Biochemist: Which surface does this 75-residue minibinder cover? The target is a class I/II-fold, pyridoxal phosphate-dependent aminotransferase from Bradyrhizobium.

Target sequence: MLTGDQSFVGETVATYRARRDRTLARINAIPGLSCRPPDGAFYLYVNCAGLIGRMTLAGTRLESDSDVVMHLLEAAGVAVVQGTAYGLSPFFRASIATSQSALDEGTDRIARAVAELR

Starting binder: GNYNNGFYIGGPEYDPDDEESIREAKKILAKMPKKDLEIIKENLSRLLKRKAEPDKPLIKLLKLIQKFIDAKPDQ

Structure prediction before any mutation:
């Protein structure tokens, strides 16, 4: 067996799992959000039921995961996909197939956008 | 308020005048399923319509997303 073939695959998987686990912990630390460890490789399905019924600073009430998604886009500049599109409400789907720094920035932005809700 | 012209899809803030930013956005968009691209385009389009003034970086991003949607094979 050549050095690097299977070890390269193992390192890629380990790096990916570390990104997943760190991002999962950061999401679960945000009041009103929760996320179970995913079965799949590239996405988190974040439960946002704890945000339903809250108000934005502009006076808009969040009534669905689609409303939560639009709030994250507008207030945080974070693009995620409403779970309603995949038959799973009230959730949103966030890709974790990117760098740790991008994931940390995105989760920091989400936390700030959630913190401003009433 | 605290919205930047860029957006997070697992990458740095998009800047249509920065070649590295464009290259990173293309890599991210290339990996996304067609259905996700369509949903994100719709959400960004709704955001654009709420702007008091044209948001040129957002318009350019929407055009880029549409190119990737058009290039994706049916799945």
């Amino acid at each position: 067996m050549l050095t690097g073939d299977q070890s390269f695959v193992g390192e890629t998987v380990a790096t990916y799992r570390a990104r997943r686990d760190r991002t999962l912990a950061r999401i679960n630390a945000i009041p009103g959000l929760s996320c179970r460890p995913p079965d799949g490789a590239f996405y988190l399905y974040v439960n946002c039921a704890g945000l339903i019924g809250r108000m934005t600073l502009a006076g808009t009430r969040l009534e669905s995961d689609s409303d939560v998604v639009m709030h994250l886009l507008e207030a945080a500049g974070v693009a995620v996909v409403q779970g309603t599109a995949y038959g799973l409400s009230p959730f949103f789907r966030a890709s974790i197939a990117t760098s740790q720094s991008a994931l940390d920035e995105g989760t920091d932005r989400i936390a700030r956008a959630v913190a401003e809700l009433r | 308020g605290n919205y930047n012209n860029g957006f997070y899809i697992g990458g740095p803030e998009y800047d249509p005048d920065d070649e590295e930013s464009i290259r990173e956005a293309k890599k991210i968009l290339a990996k996304m399923p067609k259905k996700d691209l369509e949903i994100i385009k719709e959400n960004l389009s709704r955001l654009l319509k709420r702007k008091a003034e044209p948001d040129k970086p957002l318009i350019k991003l929407l055009k880029l997303i549409q190119k990737f949607i058009d290039a994706k094979p049916d799945q």

Structural biologist: It covers the target helix bearing M70, L73 and E74, the stretch from G77 to Y86, and nearby R93, T98, A102 and G106. The binder's first strand pairs with the target backbone at G77 and A79, while its second helix lies across the surface from K35 to R50. These structures and all the outcomes are computed from modelled interfaces, not measured.

Biochemist: Is N2I predicted to compromise binding relative to the starting design?

Structural biologist: No, it roughly matches it. The pose shifts, but neither side chain at this position in the binder's N-terminal loop holds a steady target contact. The starting design remains the running best.

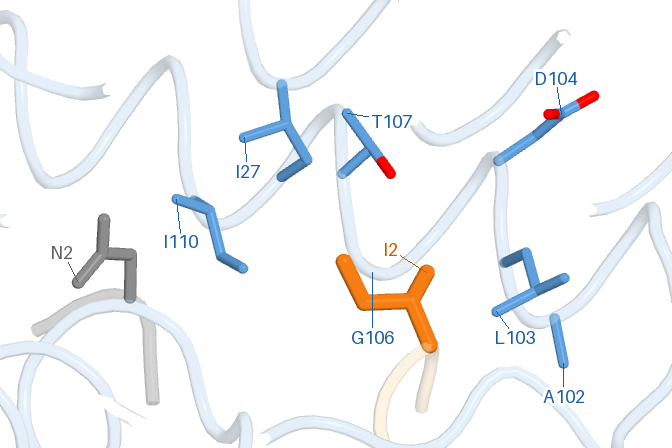
N2I near target A102, L103 and G106, with the old binder overlaid on the new pose, the old side chain gray, the new one orange and target residues blue. Dashes in these pictures mark polar contacts in a single prediction; only those that persist from model to model count as bonds in the text.

Biochemist: Do K35F and D36V together leave predicted binding unchanged?

Structural biologist: No, it falls sharply. In the binder's second helix, K35 hydrogen-bonds to the backbone of target A85, while D36 hydrogen-bonds to target Y86 and forms a salt bridge with target R93. The nonpolar replacements make none of these bonds, and the pose shifts. Losing the whole polar cluster plausibly explains the drop.

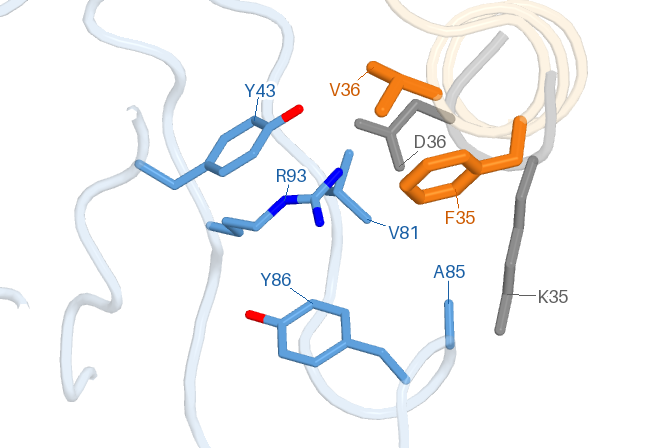
K35F and D36V with target V81, A85, Y86 and R93.

Biochemist: Is the I9M, K35A candidate predicted to bind worse than the running best?

Structural biologist: Yes, it is worse. Methionine loses the first strand's faint touch on target A79, and alanine gives up lysine's contacts with target A85 and Y86. The pose shifts: binder F7 meets target S95, but binder D36 loses its hydrogen bond to target Y86. Either replacement could be responsible.

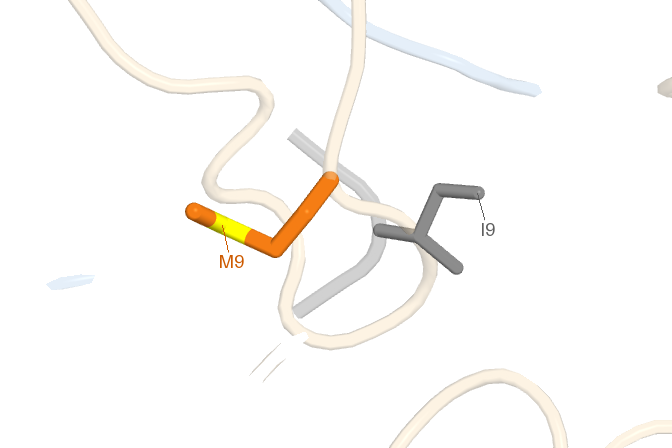
I9M, with the old binder overlaid on the new pose and no target residue near enough to draw.

Biochemist: Would you expect P12V with R46L to destabilise the complex?

Structural biologist: No, the complex is likely stabilised, and this becomes the running best. Valine in the second strand brushes target T98, where proline had no steady contact. Leucine in the second helix rests against target M70, as arginine did. Elsewhere, the backbone of binder G6 gains a hydrogen bond to target R109, and binder F7 settles against target L73 and G77. A better-seated strand may be the reason, but neither replacement can take sole credit.

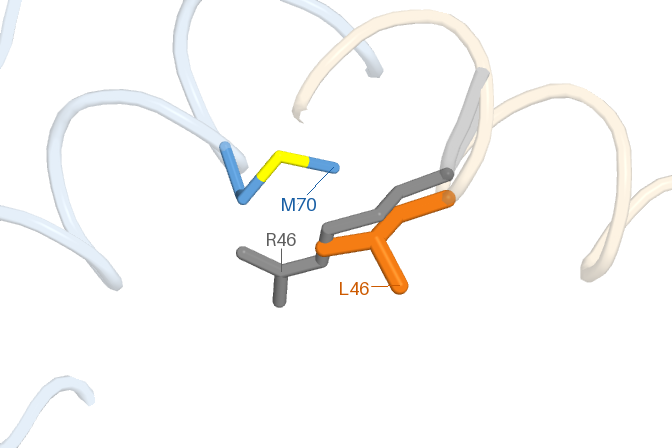
R46L beside target M70.

Biochemist: I9L with D36K: keep or toss, on predicted binding?

Structural biologist: Toss; it worsens greatly. Lysine keeps contact with target V81 but loses the bonds to target Y86 and R93, and its positive charge probably suits that arginine poorly. Leucine only grazes target A79, where isoleucine sat snugly. Binder G11 also loses its backbone hydrogen bond to target T98, and binder K35 and I40 lose some contact, so the disturbance is widespread.

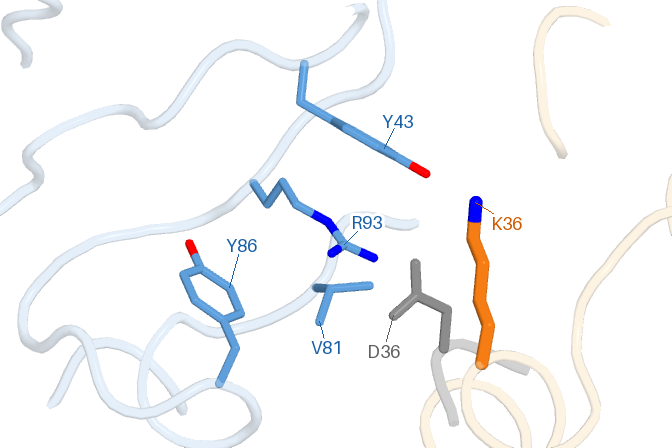
D36K with target Y43, V81, Y86 and R93.

Biochemist: Is Y8I predicted to compromise binding relative to the running best?

Structural biologist: No, it's an improvement, and we carry it forward. This first-strand position keeps its backbone pairing with target G77 and A79, and still contacts target V78, E105 and R109. It gives up tyrosine's contacts with target A102 and G106, including a hydrogen bond, while binder Y3 gains target A76. Isoleucine favors strands, and its smaller side chain may fit more easily against the target helix.

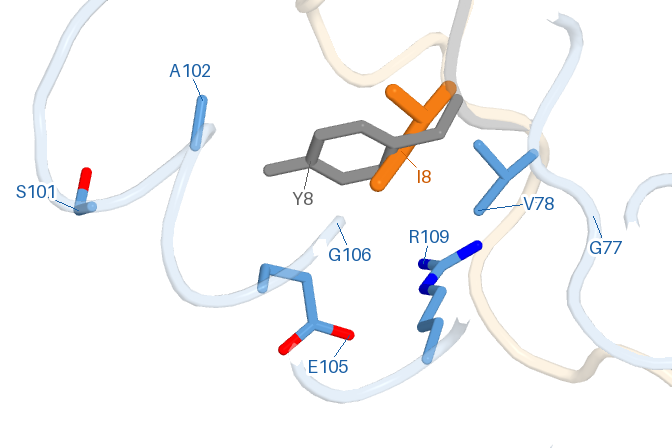
Y8I among target V78, A102, E105, G106 and R109.

Biochemist: Do Y3M and K35L leave predicted binding unchanged?

Structural biologist: Yes, essentially, so neither is adopted. Tyrosine in the N-terminal loop lies over target A75, A76 and G77, whereas methionine only skims target R109. Leucine keeps lysine's contact with target Y86 but cannot make its hydrogen bond to target A85. Those losses apparently cost little.

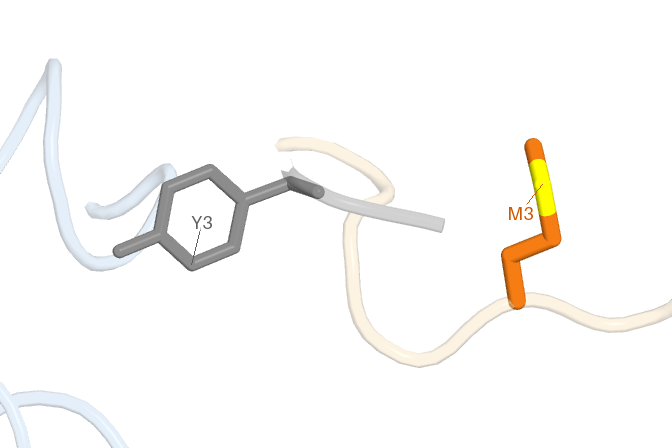
Y3M, with the old binder overlaid on the new pose and no target residue within drawing range.

Biochemist: Is the V12E, L44P candidate expected to bind worse than the running best?

Structural biologist: Yes, far worse. It cannot be placed reliably on the target, so its contacts are unknown. Binder V12 brushed target T98, and binder L44 rested on target L73. Proline lacks the amide hydrogen a helix needs and may distort the second helix, though the glutamate could also contribute.

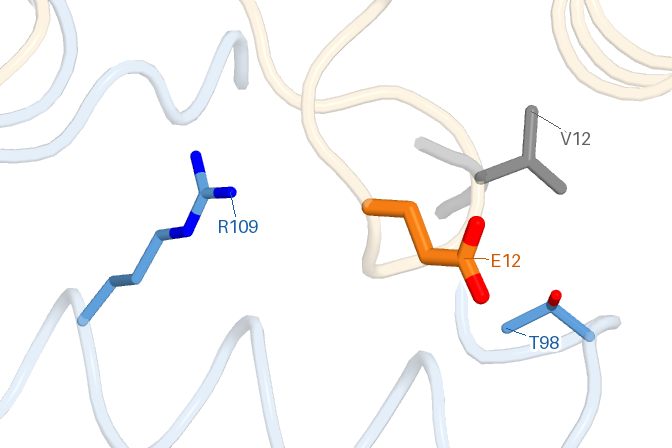
V12E near target T98 and R109, with the candidate overlaid on the earlier design's pose.

Biochemist: Would you expect F7Y with I9V to destabilise the complex?

Structural biologist: No, it is likely stabilised, giving a new running best. Both sit in the first strand. Tyrosine covers target L73 and G77 as phenylalanine did, and valine grazes target A79 as isoleucine did. Binder G11 actually loses its hydrogen bond to target T98, so the contacts don't explain the gain.

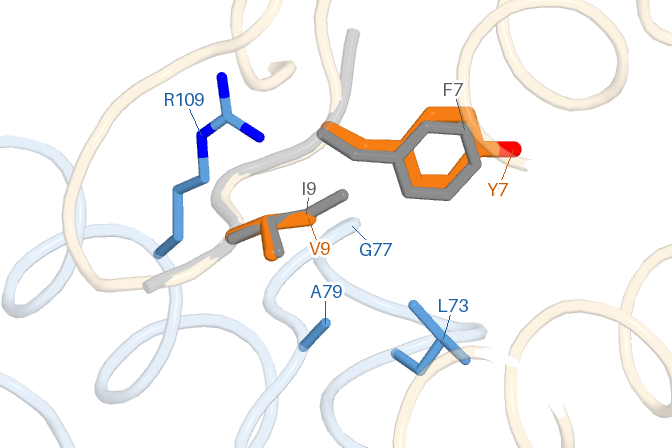
F7Y and I9V with target L73, G77, A79 and R109.

Biochemist: G1A with L46E: keep or toss, going by the prediction?

Structural biologist: Either; binding is about the same, so the running best stands. Alanine adds a faint touch on target A75 at the binder's N-terminus. Glutamate leans on target M70, as leucine and arginine did, suggesting that the side chain's carbon stem is enough there.

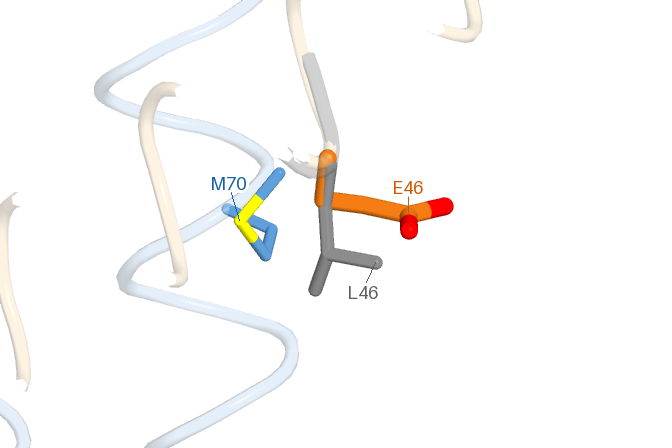
L46E beside target M70.

Biochemist: Are Y3W and D36V predicted to compromise binding?

Structural biologist: No, they about match the running best, which stays. Tryptophan keeps tyrosine's contacts and also reaches target E74. Valine loses the bonds to target Y86 and R93, and binder K35 loses its snug fit against target A85 and Y86. The larger ring may compensate, or this binder may depend less on D36 than the starting design did.

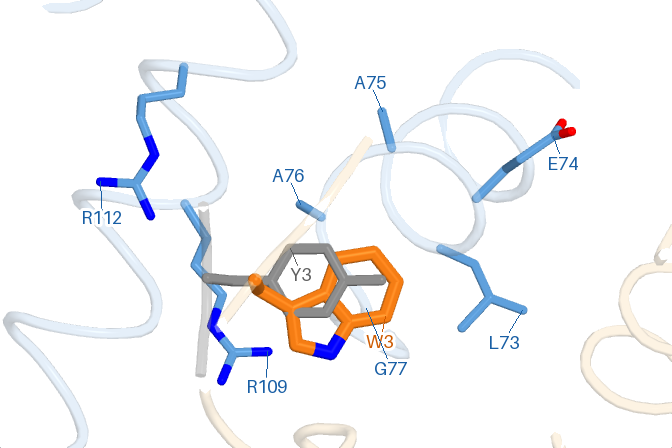
Y3W with target E74, A75, A76, G77 and R109.

Biochemist: Do K35F and L44T leave predicted binding unchanged?

Structural biologist: Yes, near enough, and neither is kept. Phenylalanine rests on target A85 but loses the hydrogen bond and the contact with target Y86. Threonine hardly reaches target L73, which leucine covered. Binder L46 leaves target M70, while binder G11 regains its bond to target T98. So K35F, which accompanied an earlier sharp drop, can be tolerated with D36 present.

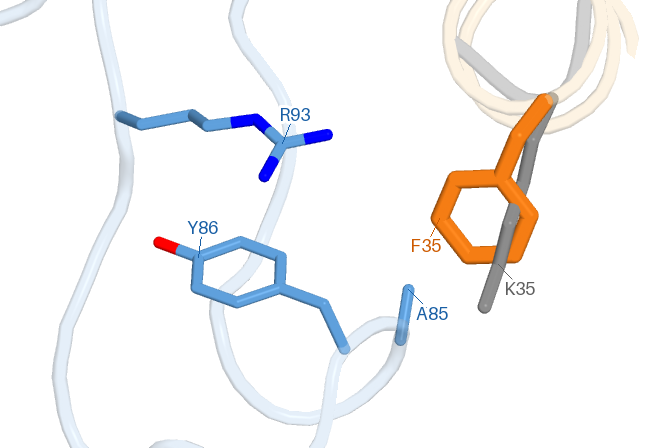
K35F with target A85, Y86 and R93.

Biochemist: Is the R50K candidate predicted to bind worse than the running best?

Structural biologist: No, it is equivalent, and arginine stays. Lysine preserves the second helix's salt bridge to target E74 and also lies against that residue. Either positive side chain seems to serve.

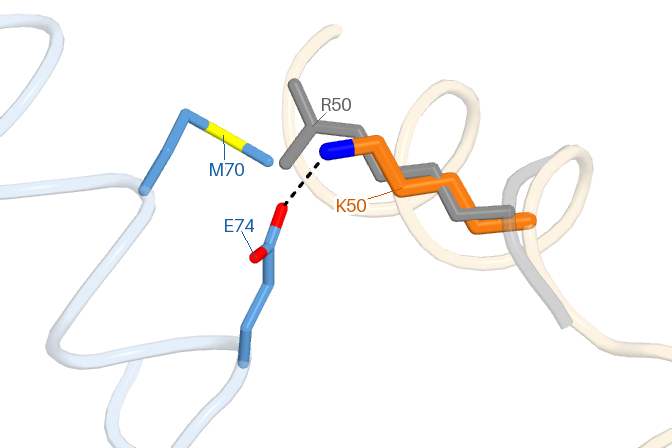
R50K with target M70 and E74.

Biochemist: Would you expect G6Y with I22V to destabilise the complex?

Structural biologist: No, stability likely stays the same, as does the running best. Binder loop position 6 bonds to target R109 through its backbone, which tyrosine can do as well as glycine. Position 22, in the first helix, has no steady target contact either way.

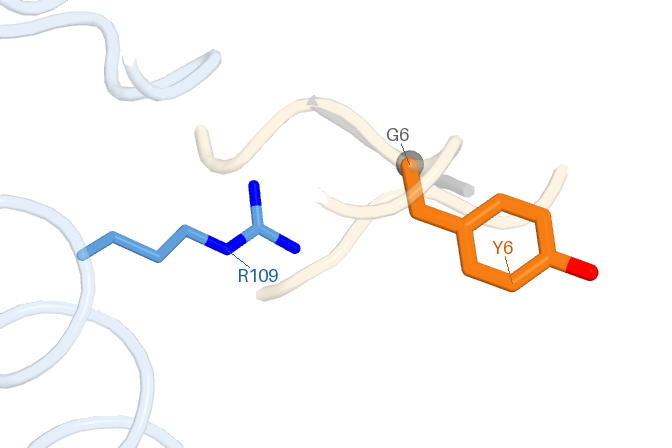
G6Y beside target R109.

Biochemist: N4K: keep or toss, for predicted binding?

Structural biologist: Either; binding is essentially unaffected, and asparagine stays. Neither side chain at this loop position engages the target steadily, so the added charge has no evident partner.

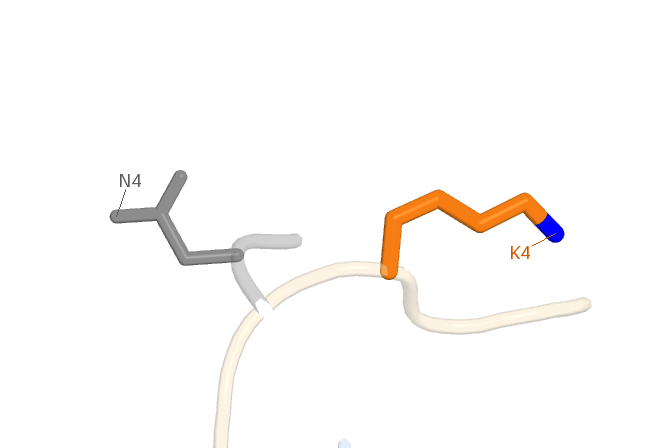
N4K, with the old binder overlaid on the new pose and no target residue close enough to show.

Biochemist: Is K35L alone predicted to compromise binding?

Structural biologist: No, it matches the running best, which keeps its lysine. Leucine retains contact with target Y86 but loses target A85, hydrogen bond included. That bond appears dispensable here.

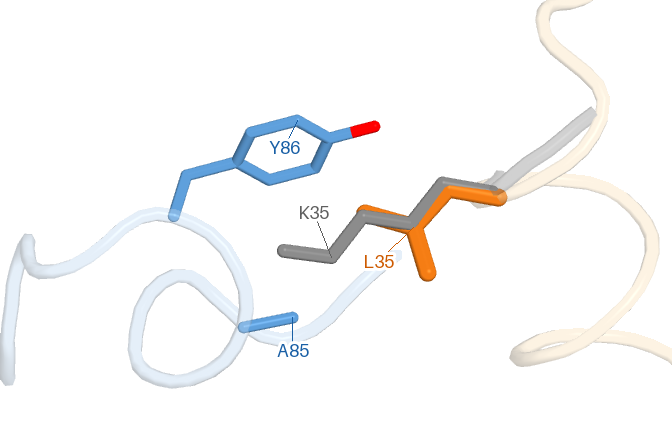
K35L with target A85 and Y86.

Biochemist: Do V9I and D36Y leave predicted binding unchanged?

Structural biologist: No, it goes down. Isoleucine grazes target A79 just as valine does. Tyrosine lies against target V81, Y86 and R93 without aspartate's hydrogen bond or salt bridge, and binder K35 loses its hold on target A85. Bulk may be a poor substitute for those bonds, but V9I also undoes part of an earlier gain, so the blame is uncertain.

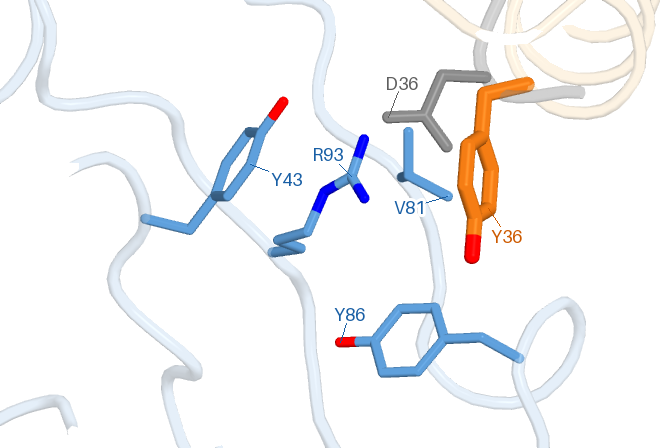
D36Y with target Y43, V81, Y86 and R93.

Biochemist: Is the I8Y candidate predicted to bind worse than the running best?

Structural biologist: Yes, it is worse. Tyrosine keeps the strand pairing and regains contact with target A102 and G106, yet isoleucine is favored in both directions of this exchange. Touching more of the target evidently needn't mean fitting it better.

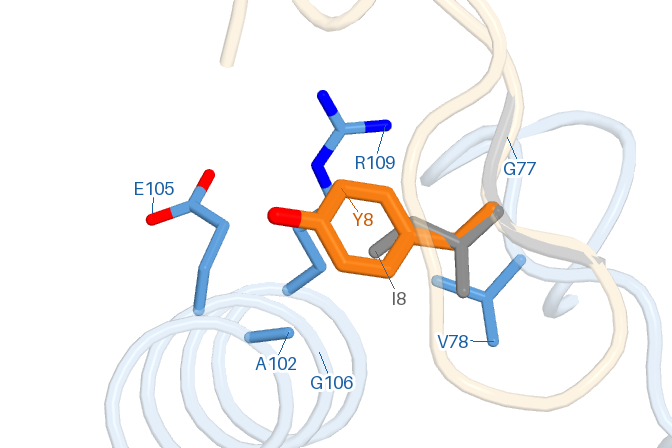
I8Y among target V78, A102, E105, G106 and R109.

Biochemist: Which design comes out best overall?

Structural biologist: The one carrying F7Y, Y8I, I9V, P12V and R46L. It is predicted to bind far better than the starting design, with a confidently modelled interface.

Final binder: GNYNNGYIVGGVEYDPDDEESIREAKKILAKMPKKDLEIIKENLSLLLKRKAEPDKPLIKLLKLIQKFIDAKPDQ

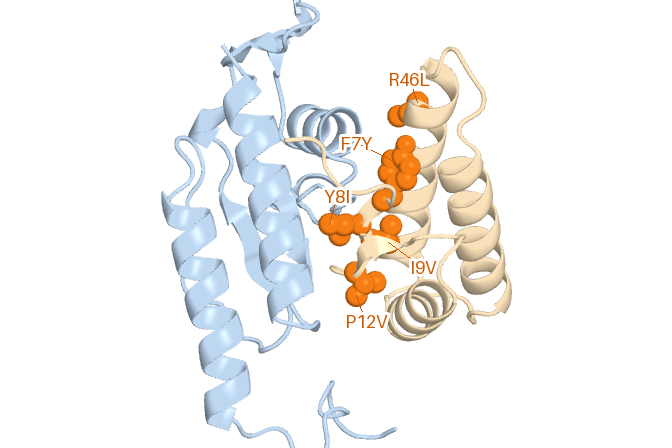
The final complex, with the target pale blue, the binder pale orange and side chains differing from the start as orange spheres.

Biochemist: So what does this target want from a binder?

Structural biologist: The predictions favor a strand paired with target G77 and A79, with isoleucine rather than tyrosine at binder position 8, the clearest single preference. Beside it, they favor an aromatic ring at 7 over target L73 and a valine at 9, though those two are supported only as a pair. Target R109 meets the backbone of binder G6 and forms a salt bridge with binder E13.

Along the second helix, the best model places nonpolar binder I39, I40, L44 and L47 over target V81, A85 and L73, with binder N43 bonding to target Q82. Of these, only position 44 is varied. Aspartate at 36, facing target Y86 and R93, is the safest choice, and either arginine or lysine at 50 suits target E74. Binder positions 2, 4, 35 and 46 look tolerant.

The predictions argue against lysine or tyrosine at 36, stripping the polar groups from 35 and 36 together, and proline within that helix, although each warning comes from a candidate with two replacements.